A binder at this site had to handle two kinds of chemistry at once. The surface is built mostly from strands bearing tryptophans, phenylalanines and leucines, which favor nonpolar cover, but among them are charged side chains and loop backbone that need polar partners or water. The target was dihydrodipicolinate reductase from Roseobacteraceae (possibly just one domain), and the binder was a nanobody. All structures and outcomes here came from a structural model, so the effects are plausible predictions that no experiment has checked.

Target sequence: MSNRVAVTIAAAAALLVPQVAQAELKRIEDKSEFMQMVQGKTLSRPLVRLTVTADGRITGRGVTWDVTGSWDWKNGFFCRDLNWGGDDLGYNCQAVLANGSEMRFIADQGAGQSADFRLR

Starting nanobody: QVQLQESGGGLVQAGGSLRLSCAVSGSDFSSLDFDWYRQAPGKQRELVASLNRAGRTLYADSVKGRFTITRDNAKNTVYLQMNSLKPEDTAVYYCHAAKVPDLMPGDIYSYWGQGTQVTVSS

Modelled complex:
């Protein structure tokens, strides 16, 4: 078999390597379901680690600075205030999508920017 | 694309002073947070000083009272004033910038300069 056929066989072997599949993210509209997923976990992404607790607090770290904040659940949205190293990041209500290991927050009630966190 | 260029390094006697500069281009300077890191040969890179866009500063314990981080928005430049230098301060010093519009959600961008050597002789 020519080198192109060997590359094709290697490409077929690469096609036999399972794609890294993320489990489908599900929209979370229920506060108690949200809390079940985040309780005892760290929301993690590069340079950011956050903890969301049932008492309505957010704590953590962004880059080198501490994060503090508050949250509540309103009309199917995660609504939060954050302060980051003395910088007030303001109030925003967010759509939440999740699976067993990841959580996506979408600003502006689902119309804005998004970010994915790992649940650890 | 944000670019950072350090300058002002060199050889200095113990007890002396240097001022490092970090010239910033390619982004809105006022929206960035800044850090200085250093790396001595065979050691891990360590945080030296931080300055965020809210005007807050942090310093490593080893440099508190001797080093000062500042910014000049008109010149798009971050400074590290280093006084009372010690041989232990010998390292390559790196400027670091972060663009973090929001933490939850939002993209986070990190940018590094190429470094400037500081050598403190005893």
């Amino acid at each position: 078999m020519s080198n192109r056929v060997a590359v094709t066989i290697a490409a077929a072997a690469a096609l036999l390597v399972p794609q890294v599949a993320q489990a489908e993210l599900k929209r979370i509209e229920d506060k108690s379901e949200f809390m079940q997923m985040v309780q005892g976990k760290t929301l993690s992404r590069p340079l950011v680690r956050l903890t969301v607790t049932a008492d309505g607090r957010i704590t953590g770290r962004g880059v080198t600075w501490d994060v503090t904040g508050s949250w509540d659940w309103k009309n199917g949205f995660f609504c939060r205030d954050l302060n980051w190293g003395g910088d007030d990041l303001g109030y925003n209500c967010q759509a939440v999508l999740a699976n067993g290991s990841e959580m996506r927050f979408i600003a502006d009630q689902g119309a804005g920017q998004s970010a994915d966190f790992r649940l650890r | 694309q944000v670019q950072l260029q350090e300058s002002g390094g060199g050889l200095v006697q113990a007890g002396g002073s240097l001022r490092l500069s970090c010239a910033v281009s390619g982004s809105d300077f006022s929206s960035l947070d800044f850090d200085w890191y250093r790396q001595a040969p065979g050691k891990q890179r360590e945080l030296v000083a931080s300055l965020n866009r809210a005007g807050r500063t942090l310093y490593a314990d080893s440099v508190k009272g001797r080093f000062t981080i500042t910014r000049d928005n008109a010149k798009n430049t971050v400074y590290l004033q280093m006084n009372s230098l010690k041989p232990e301060d010998t390292a390559v010093y790196y400027c670091h910038a972060a663009k973090v519009p929001d933490l939850m959600p939002g993209d986070i961008y990190s940018y590094w300069g190429q470094g400037t050597q500081v050598t403190v002789s005893s």

Numbering runs sequentially along each chain, with no antibody scheme. In the starting model, CDR2 lay against target Trp65 and the loop around Gly85, while CDR3 placed Leu103 and Met104 among the target's nonpolar side chains. Each variant was compared with the template, meaning the best design up to that point.

Leu58Asp put a carboxylate in place of a CDR2 leucine that rested on target Trp65. The substitution was predicted to be harmless, though no improvement, and the template stayed. Aspartate still lay against the tryptophan, suggesting that this contact did not require a greasy side chain.

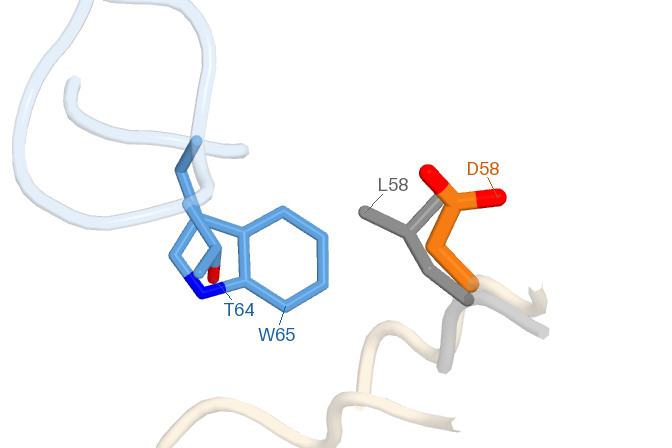
Leu58Asp beside target Thr64 and Trp65, with the old side chain in gray, the new one in orange and target residues in blue. Throughout, dashed lines are the polar contacts of just the one model drawn; the text counts only contacts that most of the models share.

Asn52Val changed a CDR2 residue that both leaned on target Trp65 and hydrogen-bonded to the backbone of Gly85. It was predicted to be very harmful. The model could no longer place the nanobody with confidence, so there were no new contacts to read. Valine's side chain cannot hydrogen-bond, and losing the link to Gly85 was a plausible cause.

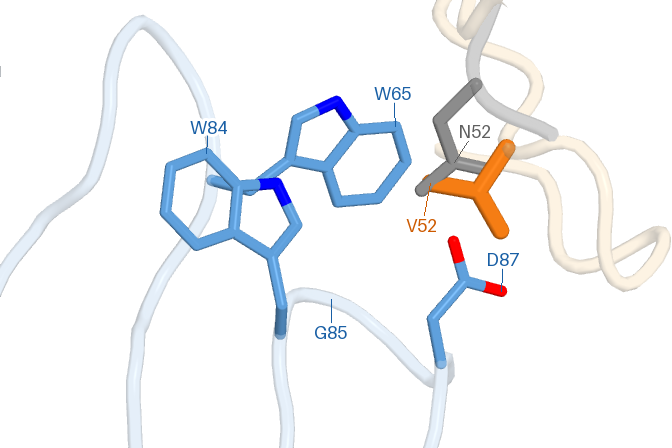
Asn52Val with target Trp65, Trp84, Gly85 and Asp87.

Leu58Pro replaced the leucine on target Trp65 with proline. The prediction was a harmful change, with no dependable binding geometry. Proline restricts the backbone, which this template may have accommodated poorly, but no contacts were available to confirm that.

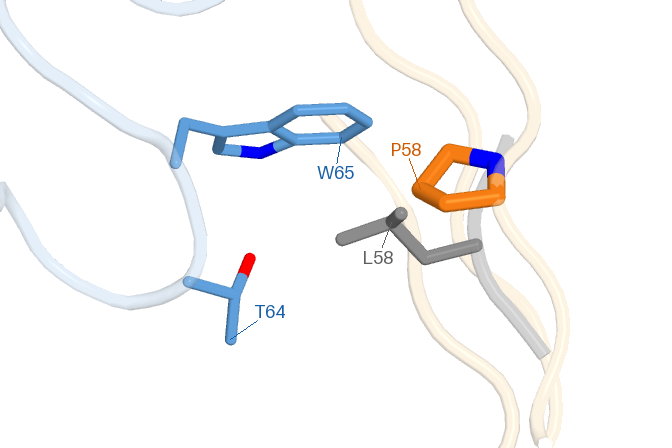
Leu58Pro near target Thr64 and Trp65.

Leu51Pro altered a CDR2 residue that only grazed target Trp65. This was predicted to be harmful, and the docking became uncertain. With so little direct contact to lose, the likelier cause was disturbance of the backbone between binder Ser50 and Asn52, both of which hydrogen-bonded to the target.

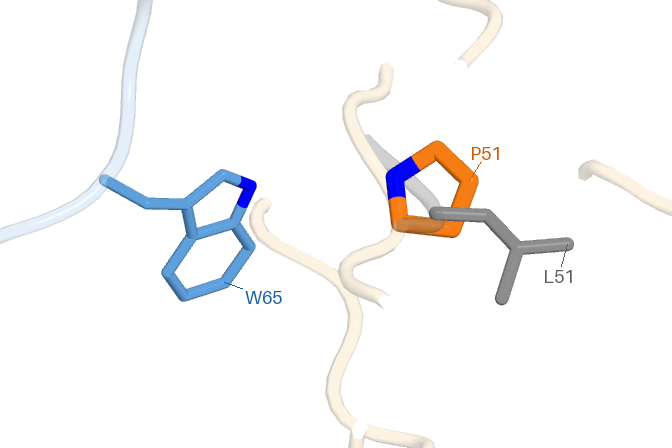
Leu51Pro and target Trp65.

Asn52Glu swapped the asparagine bridging target Trp65 and Gly85 for a longer, negatively charged residue. The model judged it very harmful and found no convincing arrangement of the complex. Glutamate is polar but, like valine, lacks a side-chain hydrogen-bond donor. Together, the two results suggested a need for asparagine's compact amide.

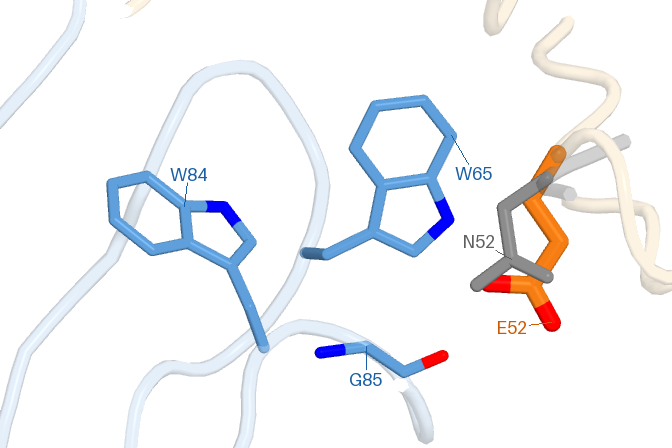
Asn52Glu with target Trp65, Trp84 and Gly85.

Ser50Tyr enlarged a CDR2 serine that hydrogen-bonded to target Thr64 and touched Trp65. A strongly harmful effect was predicted, with no reliable placement of the binder. Tyrosine keeps a hydroxyl but carries it at the far end of a ring, for which there was probably no room.

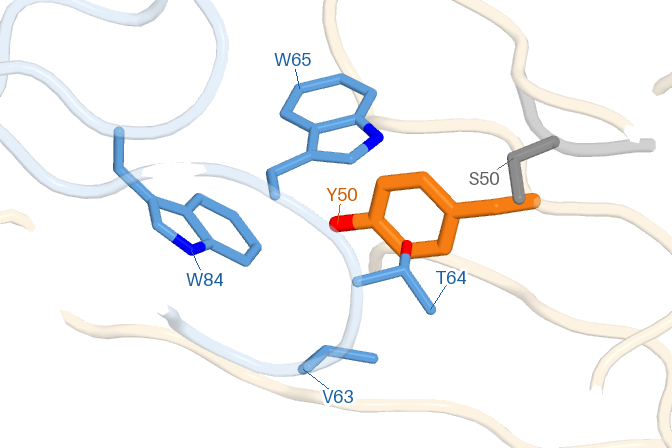
Ser50Tyr among target Val63, Thr64, Trp65 and Trp84.

Arg56Asn shortened a CDR2 side chain that lay across target Trp65 and Gly85. It was predicted to be harmless, with no real gain, and was not kept. Asparagine stayed against Trp65 and hydrogen-bonded to the Gly85 backbone, so arginine's length and charge appeared dispensable.

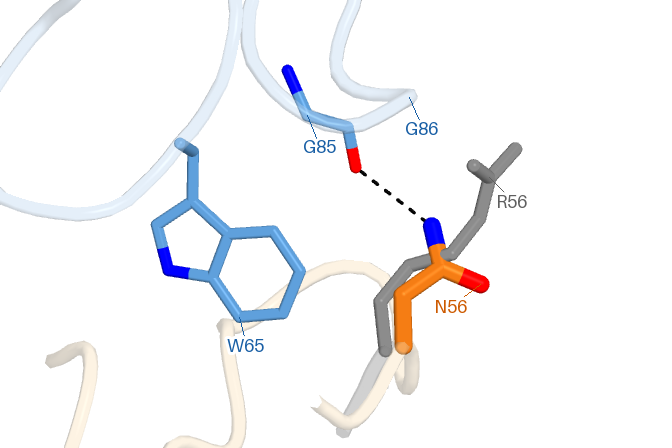
Arg56Asn next to target Trp65, Gly85 and Gly86.

In CDR1, Asp33Ile replaced an aspartate that sat against target Trp84. This substitution was predicted to be very helpful, and the variant became the template. Isoleucine kept the Trp84 contact and also reached target Val63. Nearby, binder Ser50 gained a hydrogen bond to Trp65, and binder Arg53 settled against Trp84. Covering a nonpolar patch with a carboxylate costs hydration, so isoleucine probably removed that penalty while filling the space better.

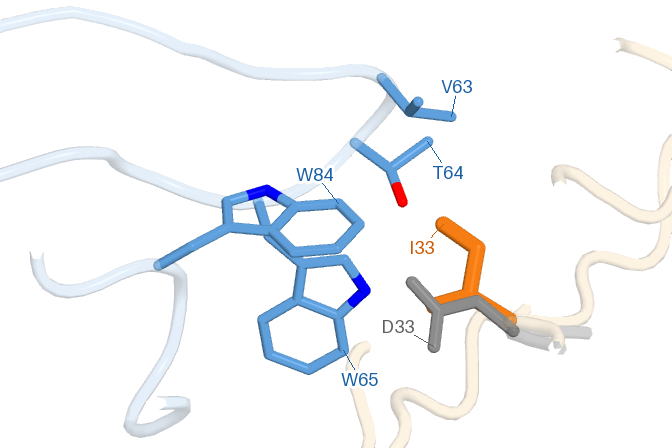
Asp33Ile with target Val63, Thr64, Trp65 and Trp84.

Gly106Ser added a side chain to a CDR3 glycine whose backbone hydrogen-bonded to target Arg45. It came out as harmful in the prediction. The bond itself survived, but binder Leu103 lost its own backbone bond to Arg45, binder Pro105 left target Gln113, and binder Ile108 left Arg45. The loop seemed to need glycine's small size or conformational freedom to seat its neighbors.

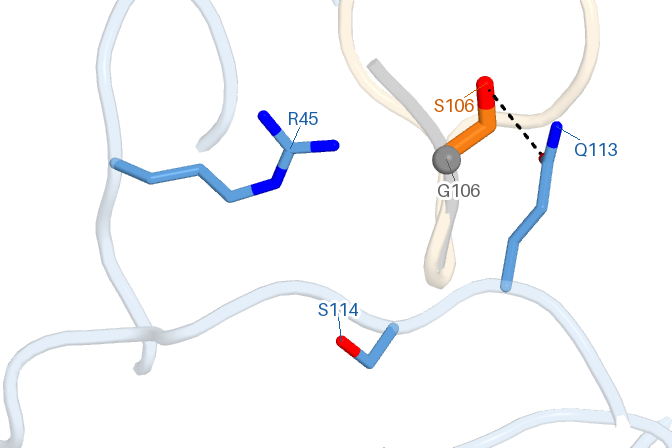
Gly106Ser near target Arg45, Gln113 and Ser114.

Ala54Val added two methyl groups to a CDR2 alanine that, in this template, touched target Gly86. The change was predicted to be helpful and was carried forward alongside Ile33. Valine contacted both Gly86 and Asp87, so the benefit likely came from covering more of that target loop.

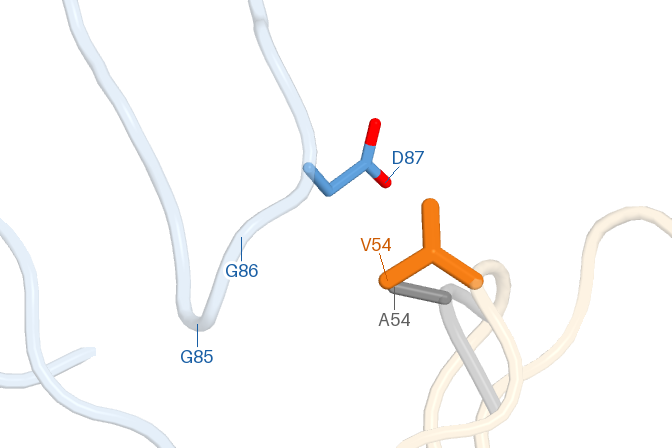
Ala54Val beside target Gly85, Gly86 and Asp87.

Ile108Leu moved the branch point of a CDR3 side chain then resting on target Arg45. Its predicted effect was harmful, and isoleucine stayed. Leucine kept Arg45 and added target Val48, so the contacts did not explain the result.

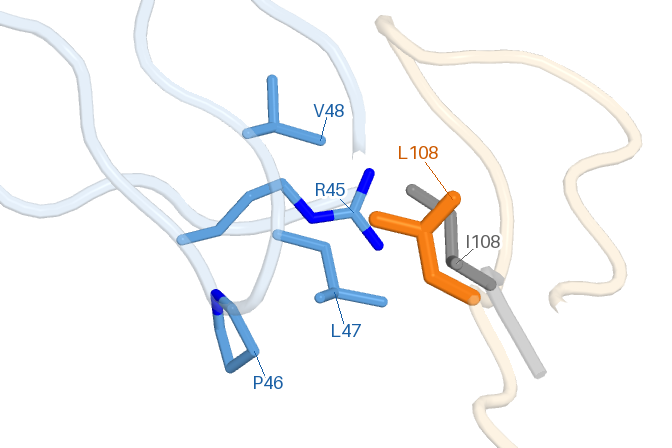
Ile108Leu with target Arg45, Pro46, Leu47 and Val48.

Pro105Ser removed a CDR3 proline that touched target Phe105, Ala107, Gln113, Ser114 and Ala115. The model predicted this to be helpful, and Ser105 joined the template. Serine kept only the Gln113 contact, but its neighbors shifted. Binder Gly106 formed a backbone-to-backbone hydrogen bond with target Ser114, and binder Leu103 reached target Val48. Binder Met104 gained target Leu82 while giving up Phe117 and a backbone bond to Arg80. Freeing the backbone from proline's ring may have let the whole loop sit better, outweighing the lost packing.

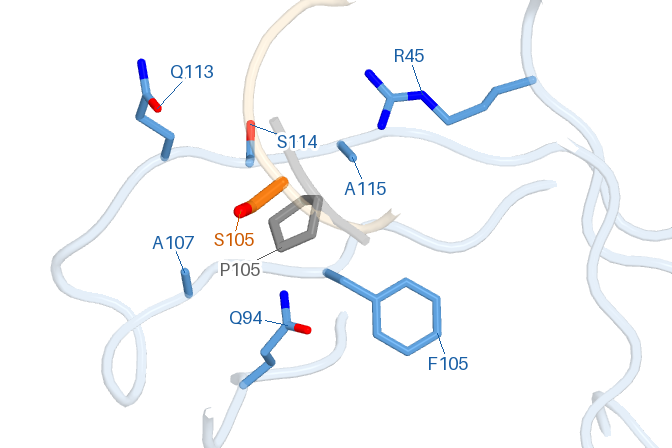
Pro105Ser with target Arg45, Gln94, Phe105, Ala107, Gln113, Ser114 and Ala115.

Gly106Pro substituted the glycine whose backbone now bonded to both target Arg45 and Ser114. It was predicted to be very harmful. Proline touched target Gln113 but made neither bond, and binder Met104 lost its backbone bond to target Gln94. Met104 regained Phe117 and binder Ser105 picked up a backbone bond to Arg45, evidently without compensating. Proline has no backbone NH to donate and, like serine, cannot adopt every conformation open to glycine.

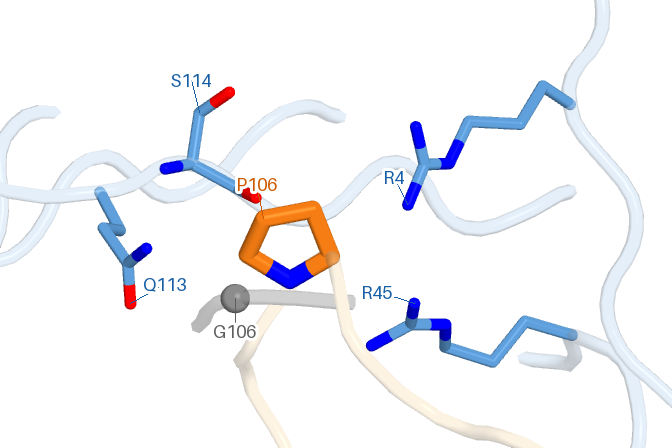
Gly106Pro with target Arg4, Arg45, Gln113 and Ser114.

Arg56Tyr exchanged an arginine that touched target Trp65 and Gly85 and, by this stage, also hydrogen-bonded to the Gly85 backbone. The prediction was harmless but no better, so arginine remained. Tyrosine lay against Trp65 and Gly86 without that bond. Three very different side chains had performed alike here, all touching Trp65, which pointed to a permissive position.

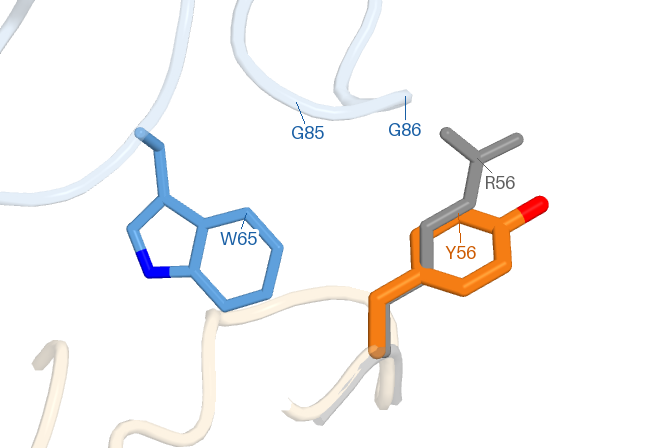
Arg56Tyr beside target Trp65, Gly85 and Gly86.

Leu58Pro was then made on the template carrying Ile33, Val54 and Ser105, where the leucine still rested on target Trp65. This time it was predicted to be harmless, with no advantage that would change the template. Proline kept the Trp65 contact. Binder Ser50 lost its bonds to target Thr64 and Trp65, and binder Arg53 left Trp84, while binder Asp35, Met104 and Ser105 gained contacts with target Thr64, Phe117 and Ser114, respectively. The revised interface may have absorbed a disturbance that the original could not, though no single substitution could be credited.

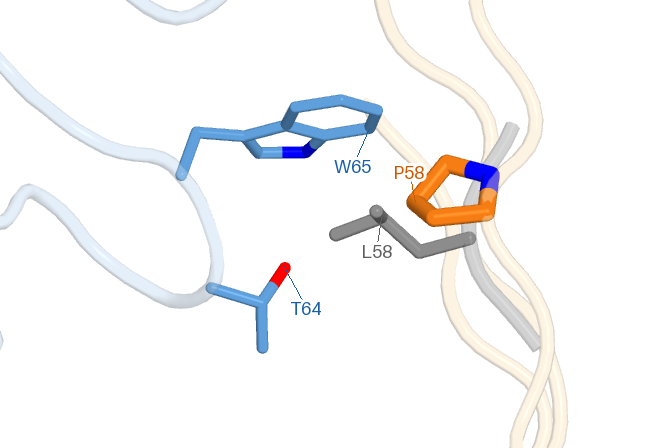
Leu58Pro in the later template, near target Thr64 and Trp65.

Ile108Pro replaced the CDR3 isoleucine, which now touched target Arg45 and Leu47. The model found it harmless, about level with the template, and it was not adopted. Proline retained both contacts and added target Pro46, and binder Asp102 gained a backbone bond to Arg45. Since proline was tolerated and leucine was not, shape may have mattered more here than hydrophobic bulk.

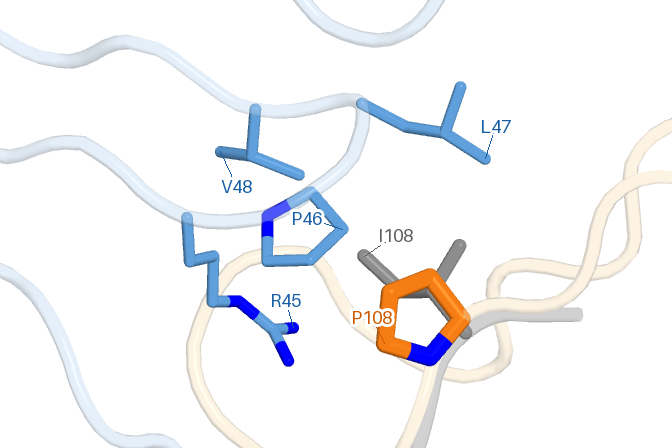
Ile108Pro with target Arg45, Pro46, Leu47 and Val48.

The best design overall carried Asp33Ile, Ala54Val and Pro105Ser. It was predicted to be a large improvement on the starting nanobody, with a confidently modelled interface.

Final nanobody: QVQLQESGGGLVQAGGSLRLSCAVSGSDFSSLIFDWYRQAPGKQRELVASLNRVGRTLYADSVKGRFTITRDNAKNTVYLQMNSLKPEDTAVYYCHAAKVPDLMSGDIYSYWGQGTQVTVSS

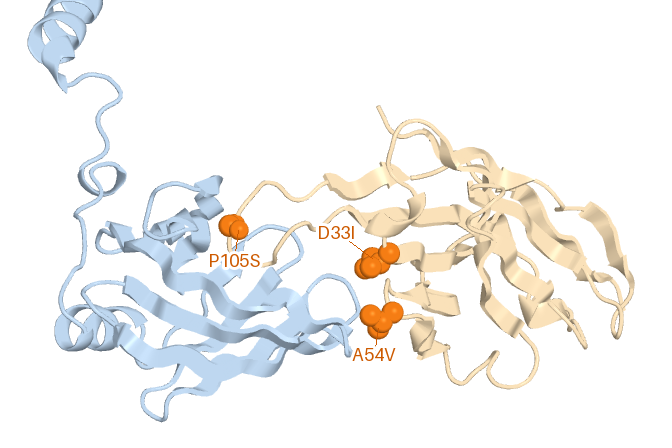
The whole final complex, with the target in pale blue, the binder in pale orange and the side chains that differ from the start as orange spheres.

Taken together, the predictions favored nonpolar cover on the target's nonpolar patches and compact polar groups beside them. Binder position 33 preferred isoleucine to aspartate against target Val63 and Trp84, and position 54 preferred valine to alanine over target Gly86 and Asp87. Around target Thr64, Trp65 and Gly85, the model favored keeping the small hydroxyl of binder Ser50 and the amide of Asn52. In CDR3, it favored serine over proline at 105, followed by a glycine free to bond through its backbone to target Arg45 and Ser114. Binder Leu103 and Met104 supplied much of the modelled hydrophobic packing, and binder Arg53 and Asp102 formed salt bridges with target Asp87 and Arg80, but none of these four was varied.

The predictions argued against a bulky ring at binder position 50, proline at 51, valine or glutamate at 52, serine or proline at 106, and leucine at 108. Positions 56 and 58 offered the most freedom, although proline at 58 was tolerated only in the later template.